The target is basic blue protein.

Target sequence: MGQERGSAMIWLTLLLCFQSSFAATFMVGDASGWGFGVSNWPNGKSFKAGDVLEFKYNRPNHDVAVVDKEGYESCYVADDAQVFETGDDLITLQQGHNYFVCGFPAHCNNGMKIAVTAT

Starting binder: VEELIRELDRVARTYSSKRAKKVFHRYRVGIDFILNHPVSQGAIESAIRNAERISSDMAPLKAMIIRVLKRLLEEQRRRDAQ

Structure prediction before any mutation:
Amino acid sequence: MGQERGSAMIWLTLLLCFQSSFAATFMVGDASGWGFGVSNWPNGKSFKAGDVLEFKYNRPNHDVAVVDKEGYESCYVADDAQVFETGDDLITLQQGHNYFVCGFPAHCNNGMKIAVTAT
Amino acid sequence: VEELIRELDRVARTYSSKRAKKVFHRYRVGIDFILNHPVSQGAIESAIRNAERISSDMAPLKAMIIRVLKRLLEEQRRRDAQ
Repeated sequence: MGQERGSAMIWLTLLLCFQSSFAATFMVGDASGWGFGVSNWPNGKSFKAGDVLEFKYNRPNHDVAVVDKEGYESCYVADDAQVFETGDDLITLQQGHNYFVCGFPAHCNNGMKIAVTAT
Repeated sequence: VEELIRELDRVARTYSSKRAKKVFHRYRVGIDFILNHPVSQGAIESAIRNAERISSDMAPLKAMIIRVLKRLLEEQRRRDAQ
């Protein structure tokens, strides 16, 4: 009785973990990619922690900086900010607020920024 | 500001390293954007703060980038005051 119950729980746990291991991947800006005017792209979308954002753009004209709220609002990239510059960056969303900007001068201020809330 | 940008371009040509070329390209693209698009004073101020982080081993290039950005900020401040 206890062995049968314990064995079934292990099998169900493995199955549930397998089923829940998939994350959604979103192309930031859809077909247009990471560029100017993407700040409204997240509107109407639902994001979860563990989902992946894909940032496609032409190197070397842009990058993707992970910033805090103040950096997002003021377009400031701190010295210790994580910066991606491959042209096809895959970044996993953390629970809560996630902020991404282009660190090239004036690009963030002209709309090359997004704020994403993941639940 | 055009004469300052010509001087910036001249100074940049004295550098051959990949690192210096990347720094110049980043700011040169940003400067062109500021020249051709409506930008806020805050946008230009942000660019200056970032330029102050340029390595001192590129001091002539850094100085010219900041000079151009400060002139663009002054011009934007003048426009906003009208």

Every structure and outcome here comes from a model's prediction, not from an experiment.

## R26H

Arg26, in the binder's second helix, rests against the target's Gly103 and Phe104. The R26H variant is predicted to bind better than the starting design, and the mutation is kept.

Histidine retains both contacts, reaches target Pro105 and hydrogen-bonds to the Gly103 backbone, while binder His25 gains a hydrogen bond to the backbone of target Pro60. A compact ring probably fits this loop better than a long, flexible arginine.

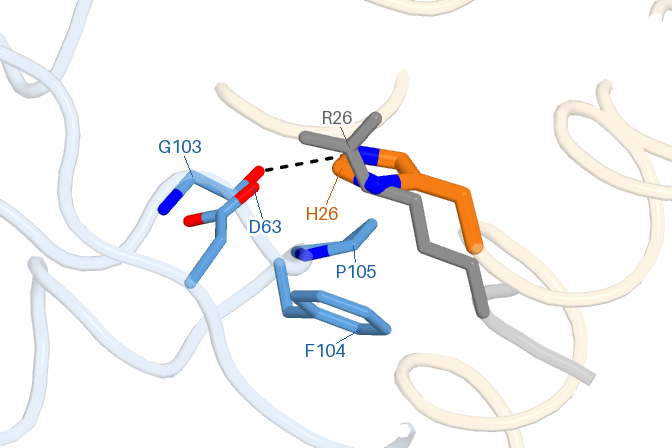
R26H beside Asp63, Gly103, Phe104 and Pro105, with the old side chain gray, the new one orange and these target residues blue. Throughout, dashed lines are the polar contacts of just the one model drawn; the discussion ignores those that don't recur across predictions.

## S46N

Consider S46N, which replaces a third-helix serine hydrogen-bonded to the backbone of target Ser74. Predicted affinity rises, making this the best design so far.

Asparagine bonds to the backbone of target Cys75 instead, and binder Ala43 gains contact with target Ala106. The longer side chain may bridge the gap more comfortably.

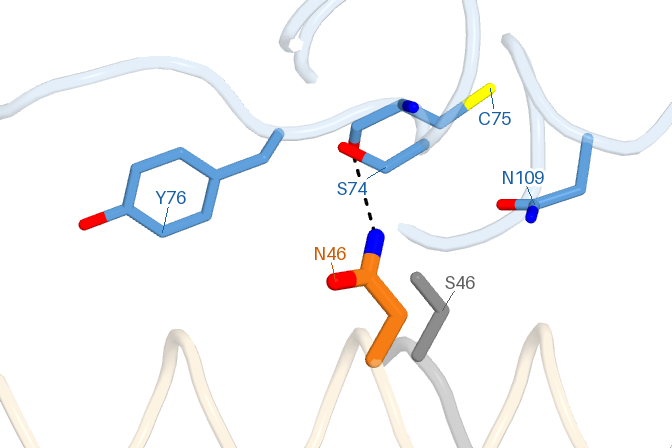
S46N with target Ser74, Cys75, Tyr76 and Asn109.

## H25M

The binder's His25, in helix 2, touches target Pro60 and hydrogen-bonds to its backbone. Applied to the best design so far, H25M strongly disfavors modelled binding.

Methionine only grazes target Pro60 and Phe104. It cannot donate histidine's hydrogen bond, which likely contributes to the loss.

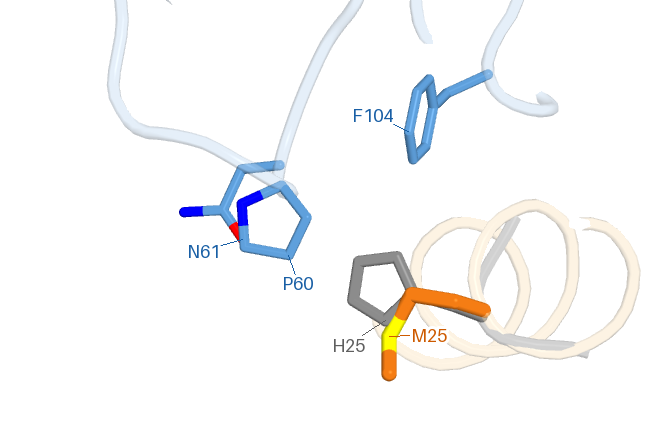
H25M with target Pro60, Asn61 and Phe104.

## F33S

Further along helix 2, Phe33 nestles among the target's Phe36, Ala106, His107 and Asn110. Introducing F33S greatly impairs predicted binding.

Serine makes a hydrogen bond to target His107, apparently poor compensation for the broad packing surface of a ring.

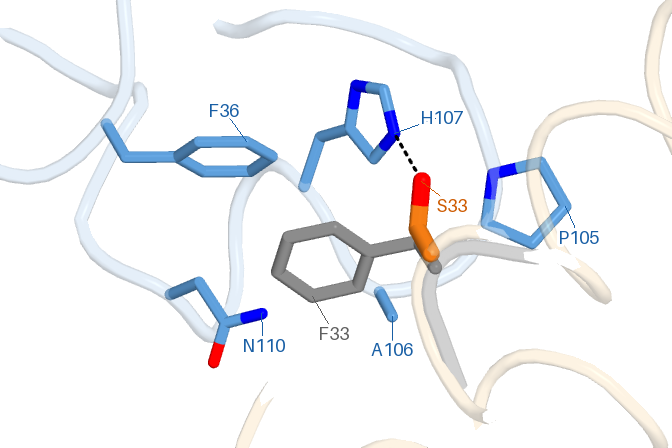
F33S with target Phe36, Ala106, His107 and Asn110.

## A43F

Ala43, in binder helix 3, lies against target Ala106 and Asn109. The A43F variant is predicted to bind far worse than the best design so far.

The model cannot place this variant reliably on the target, so there are no trustworthy contacts to explain why.

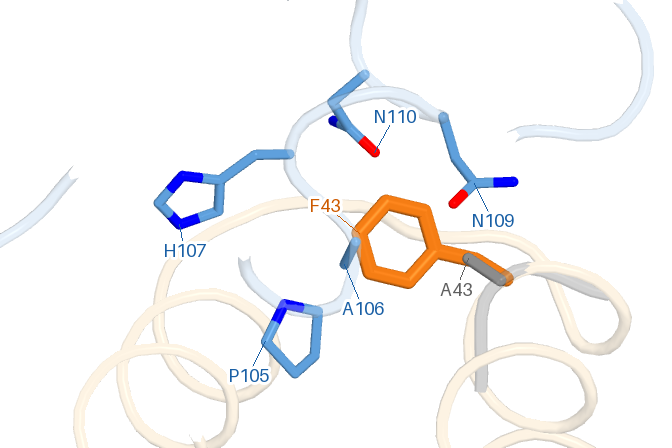
A43F laid onto the earlier design's pose, near target Ala106, Asn109 and Asn110.

## V39L

Take V39L, at a binder loop position that just brushes target Ala106. Computed affinity drops sharply.

Leucine makes only glancing contact with target Ala106 and Asn110, and binder Ala43 loses its contact with Ala106. These small shifts do not clearly explain so large an effect.

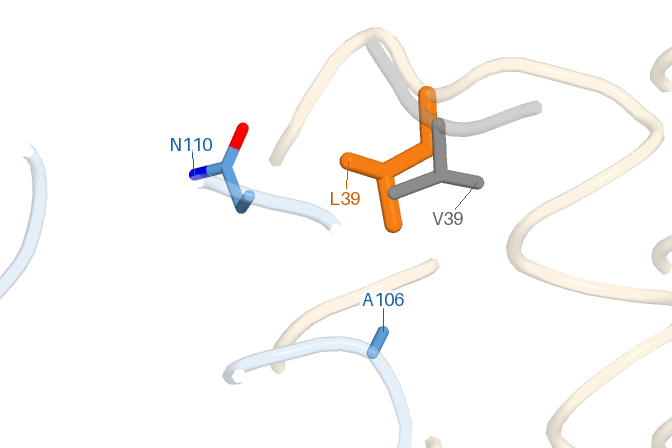
V39L with target Ala106 and Asn110.

## H26R

Binder His26 hydrogen-bonds to the target's Gly103 backbone and leans on Phe104 and Pro105. Restoring arginine with H26R is predicted to disfavor binding strongly.

Arginine forms a salt bridge with target Asp63 and still touches Phe104, but gives up Gly103 and Pro105. Binder Arg53 also loses a hydrogen bond to target Tyr76. The new charge pair seems to be worth less than histidine's fit.

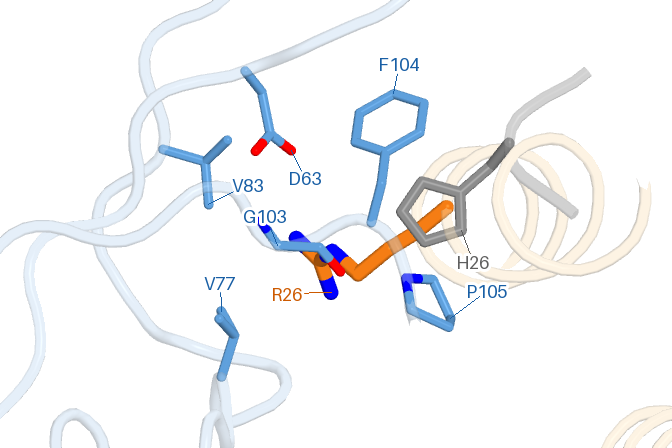
H26R with target Asp63, Gly103, Phe104 and Pro105.

## F33M

F33M puts a flexible hydrophobic chain where the binder's ring meets target Phe36, Ala106, His107 and Asn110. In the model, it severely impairs binding.

Methionine reaches the same residues. Elsewhere, binder Asn46 gains a hydrogen bond to the target's Ser74 backbone, and binder Ala43 loses target Ala106. The site probably needs a flat, rigid ring as well as hydrophobicity.

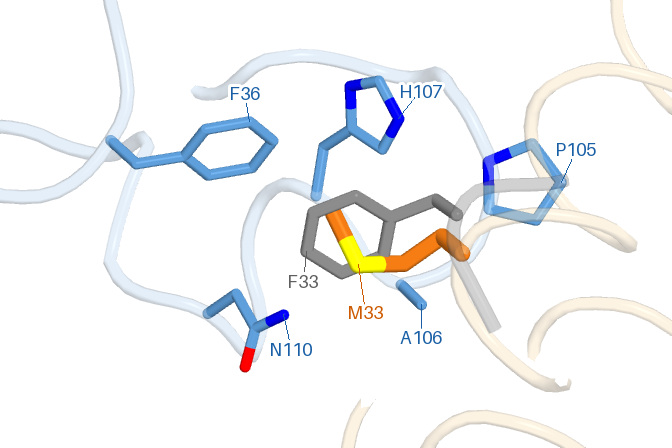
F33M with target Phe36, Ala106, His107 and Asn110.

## A43Q

A43Q swaps the binder's small alanine, which touches target Ala106 and Asn109, for a long, neutral polar residue. Its predicted binding is much worse than that of the best design so far.

No dependable bound arrangement emerges, leaving the cause unclear.

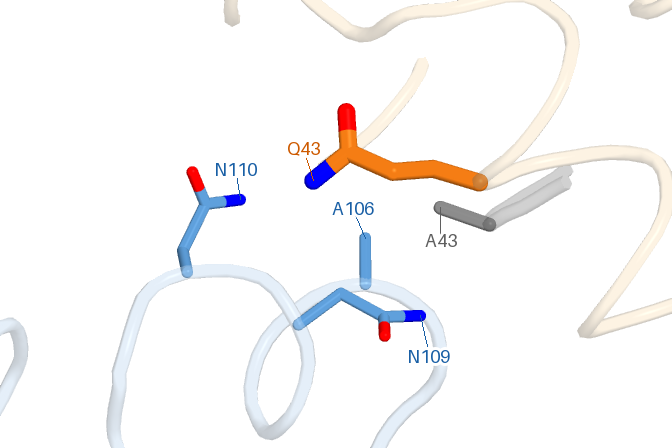
A43Q with target Ala106, Asn109 and Asn110.

## A43E

Now consider A43E, which puts a negative charge at the same binder position beside target Ala106 and Asn109. Expected affinity falls steeply.

Again the binder's placement is uncertain. Charge alone is an unlikely explanation, since neutral glutamine and phenylalanine also fare badly.

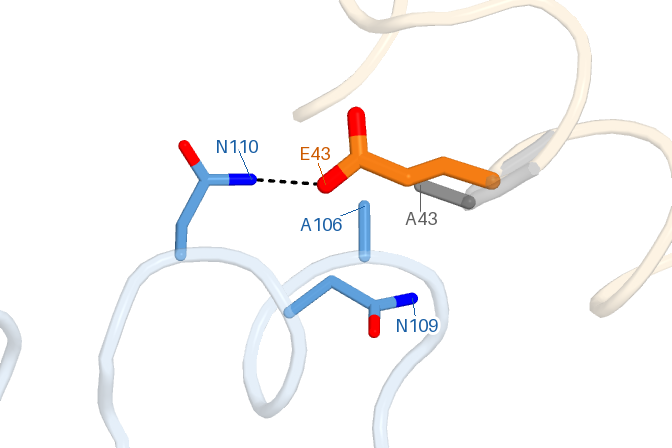
A43E with target Ala106, Asn109 and Asn110.

## A47I

One turn along binder helix 3, Ala47 touches only target Pro105. A47I strongly favors predicted binding and joins R26H/S46N in the best design so far.

Isoleucine spans target Pro105, Ala106 and Asn109, probably filling space that alanine leaves empty. Binder Arg19 gains a salt bridge with target Asp79, and binder Asn46 gains hydrogen bonds to target Asn109 and the Ser74 backbone. These gains appear to outweigh lost packing between binder His25 and target Pro60, and between the binder's Ile34 and Ala43 and target Ala106.

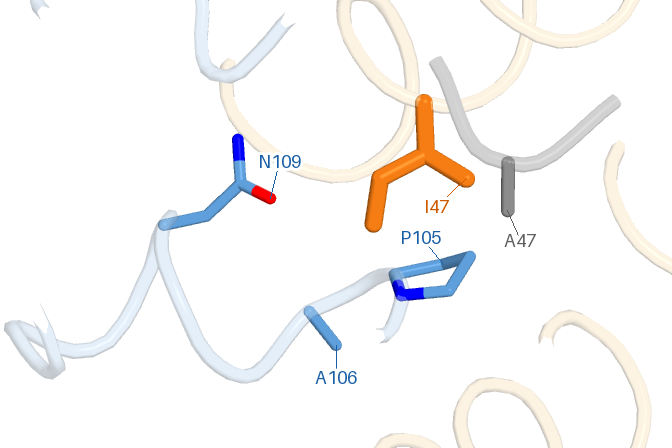
A47I with target Pro105, Ala106 and Asn109.

## H26R alongside Ile47

Binder His26 now hydrogen-bonds to target Asp63 while resting on Phe104 and Pro105. Introduced here, H26R impairs predicted binding, so histidine stays.

Arginine again pairs with Asp63 and keeps Phe104 but misses Pro105, supporting the idea that contact with this target proline matters.

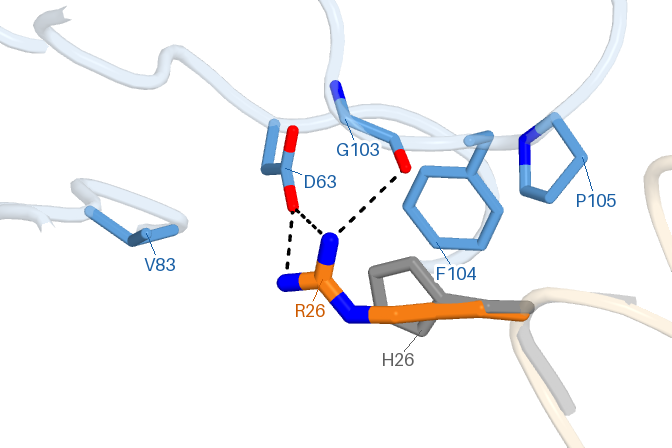
H26R with target Asp63, Val83, Gly103, Phe104 and Pro105.

## A43H

At this stage, binder Ala43 touches only target Asn109. The A43H variant is predicted to bind about as well as the best design so far, and it is not adopted.

Histidine keeps that contact, and binder His26 picks up target Gly103. Position 43 can therefore hold a larger residue. The tolerance could come from histidine itself or from Ile47, which the earlier substitutions here lacked.

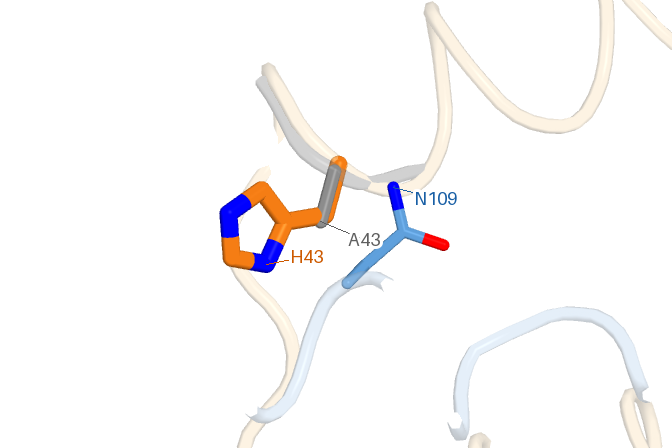
A43H with target Asn109.

## N50F

Binder Asn50, in helix 3, hydrogen-bonds to the backbone of target Ser74 and Cys75 and lies against Tyr76. With N50F, modelled affinity is greatly lowered.

Phenylalanine touches Ser74 and Tyr76 but cannot make those bonds. Binder Arg53 gains a hydrogen bond to target Tyr76, yet the binder loses its Arg19 salt bridge and Asn46's bonds to target Ser74 and Asn109. This stretch of target backbone seems to need a polar partner.

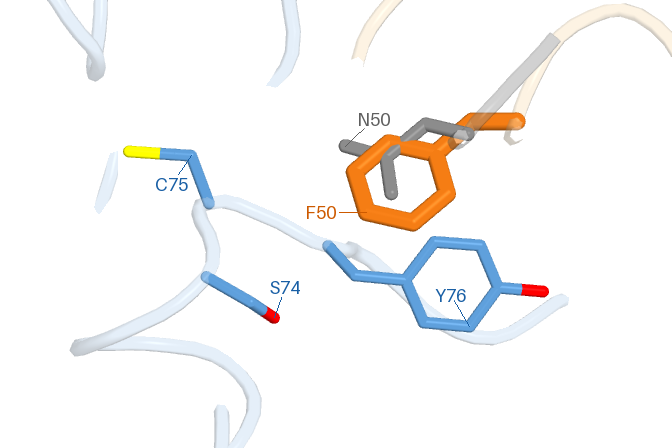
N50F with target Ser74, Cys75 and Tyr76.

## F33Y

F33Y adds a hydroxyl to the binder ring that sits among target Phe36, Ala106, His107 and Asn110. The mutation is neutral for predicted binding, and phenylalanine stays.

Tyrosine preserves those contacts and adds a hydrogen bond to Asn110 without evident benefit. The shared aromatic ring likely does the work.

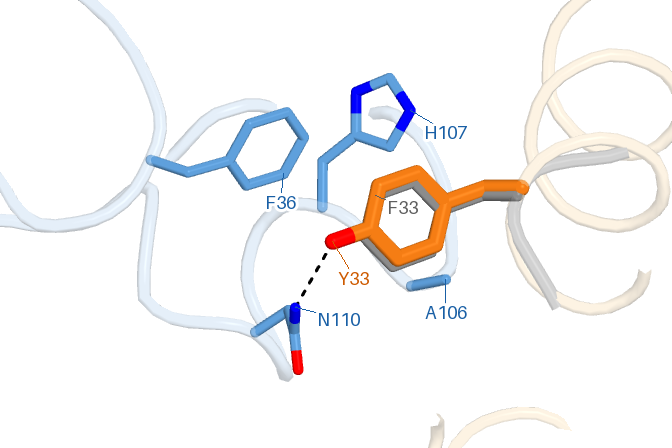
F33Y with target Phe36, Ala106, His107 and Asn110.

## V29S

Val29, in binder helix 2, sits against target Asn61 and Phe104. Introducing V29S badly impairs computed binding.

Serine retains only Phe104. Binder Lys22 also loses a salt bridge to target Glu85, and binder His25 a hydrogen bond to target Asn61. Valine's nonpolar bulk may help seat the helix so these neighbors can engage.

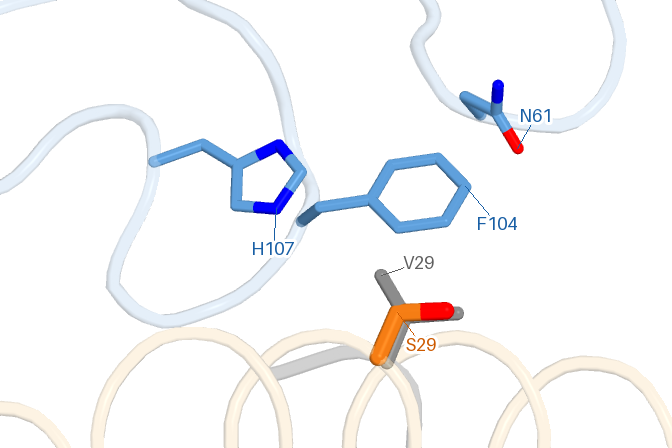
V29S with target Asn61, Phe104 and His107.

## P38N

Pro38, in a binder loop, only skims target Asn110. The P38N variant is roughly equivalent to the best design so far in predicted binding, and it is not kept.

Asparagine makes no consistent target contact, suggesting that this position contributes little.

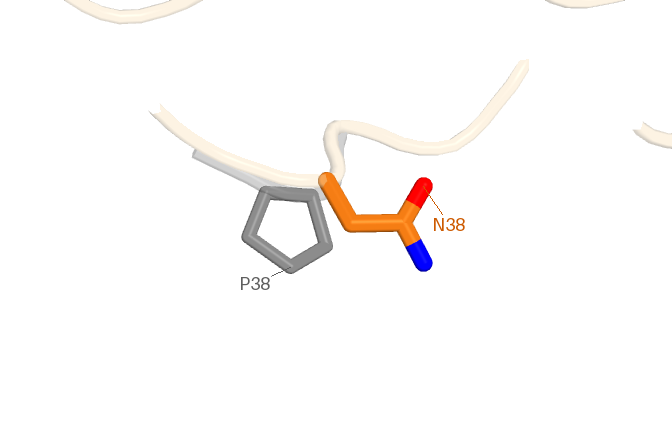
P38N, with no target residue close enough to draw.

## What the predictions favor

The best design overall is R26H/S46N/A47I. It is predicted to bind far better than the starting binder, and its interface is modelled with confidence.

Final binder: VEELIRELDRVARTYSSKRAKKVFHHYRVGIDFILNHPVSQGAIENIIRNAERISSDMAPLKAMIIRVLKRLLEEQRRRDAQ

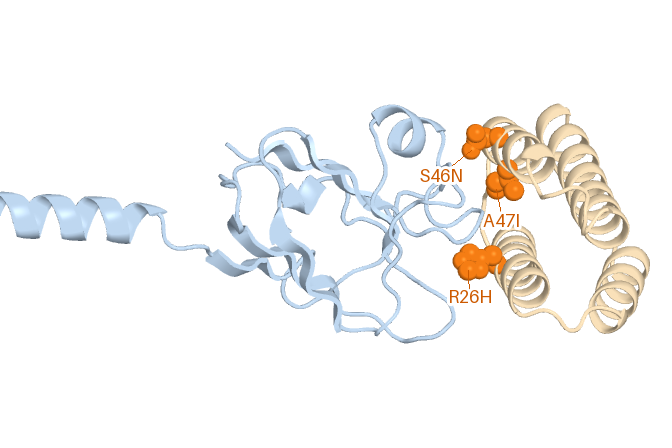
The final complex, with the target pale blue, the binder pale orange and the R26H/S46N/A47I side chains as orange spheres.

The predictions favor a binder that closely covers the target loop from Phe104 to Asn110. That means histidine at binder position 26, nonpolar valine at 29, an aromatic ring at 33 and the hydrophobic bulk of isoleucine at 47.

Around this core, they favor polar partners. The binder's Asn46 and Asn50 hydrogen-bond to the target backbone around Ser74 and Cys75, and binder His25 bonds to target Pro60 and Asn61. Binder Arg19 and Lys22 pair with target Asp79 and Glu85, though neither position is mutated directly.

The changes to avoid are removing the ring at 33, shrinking 29 to serine, replacing the hydrogen-bonding residues at 25 or 50 with hydrophobic ones, and trading His26 for an arginine salt bridge. Light contact is no guarantee that a position is free to vary: Pro38 tolerates asparagine, but leucine at 39 and most substitutions tried at 43 sharply weaken predicted binding, so valine and alanine remain the safer choices there.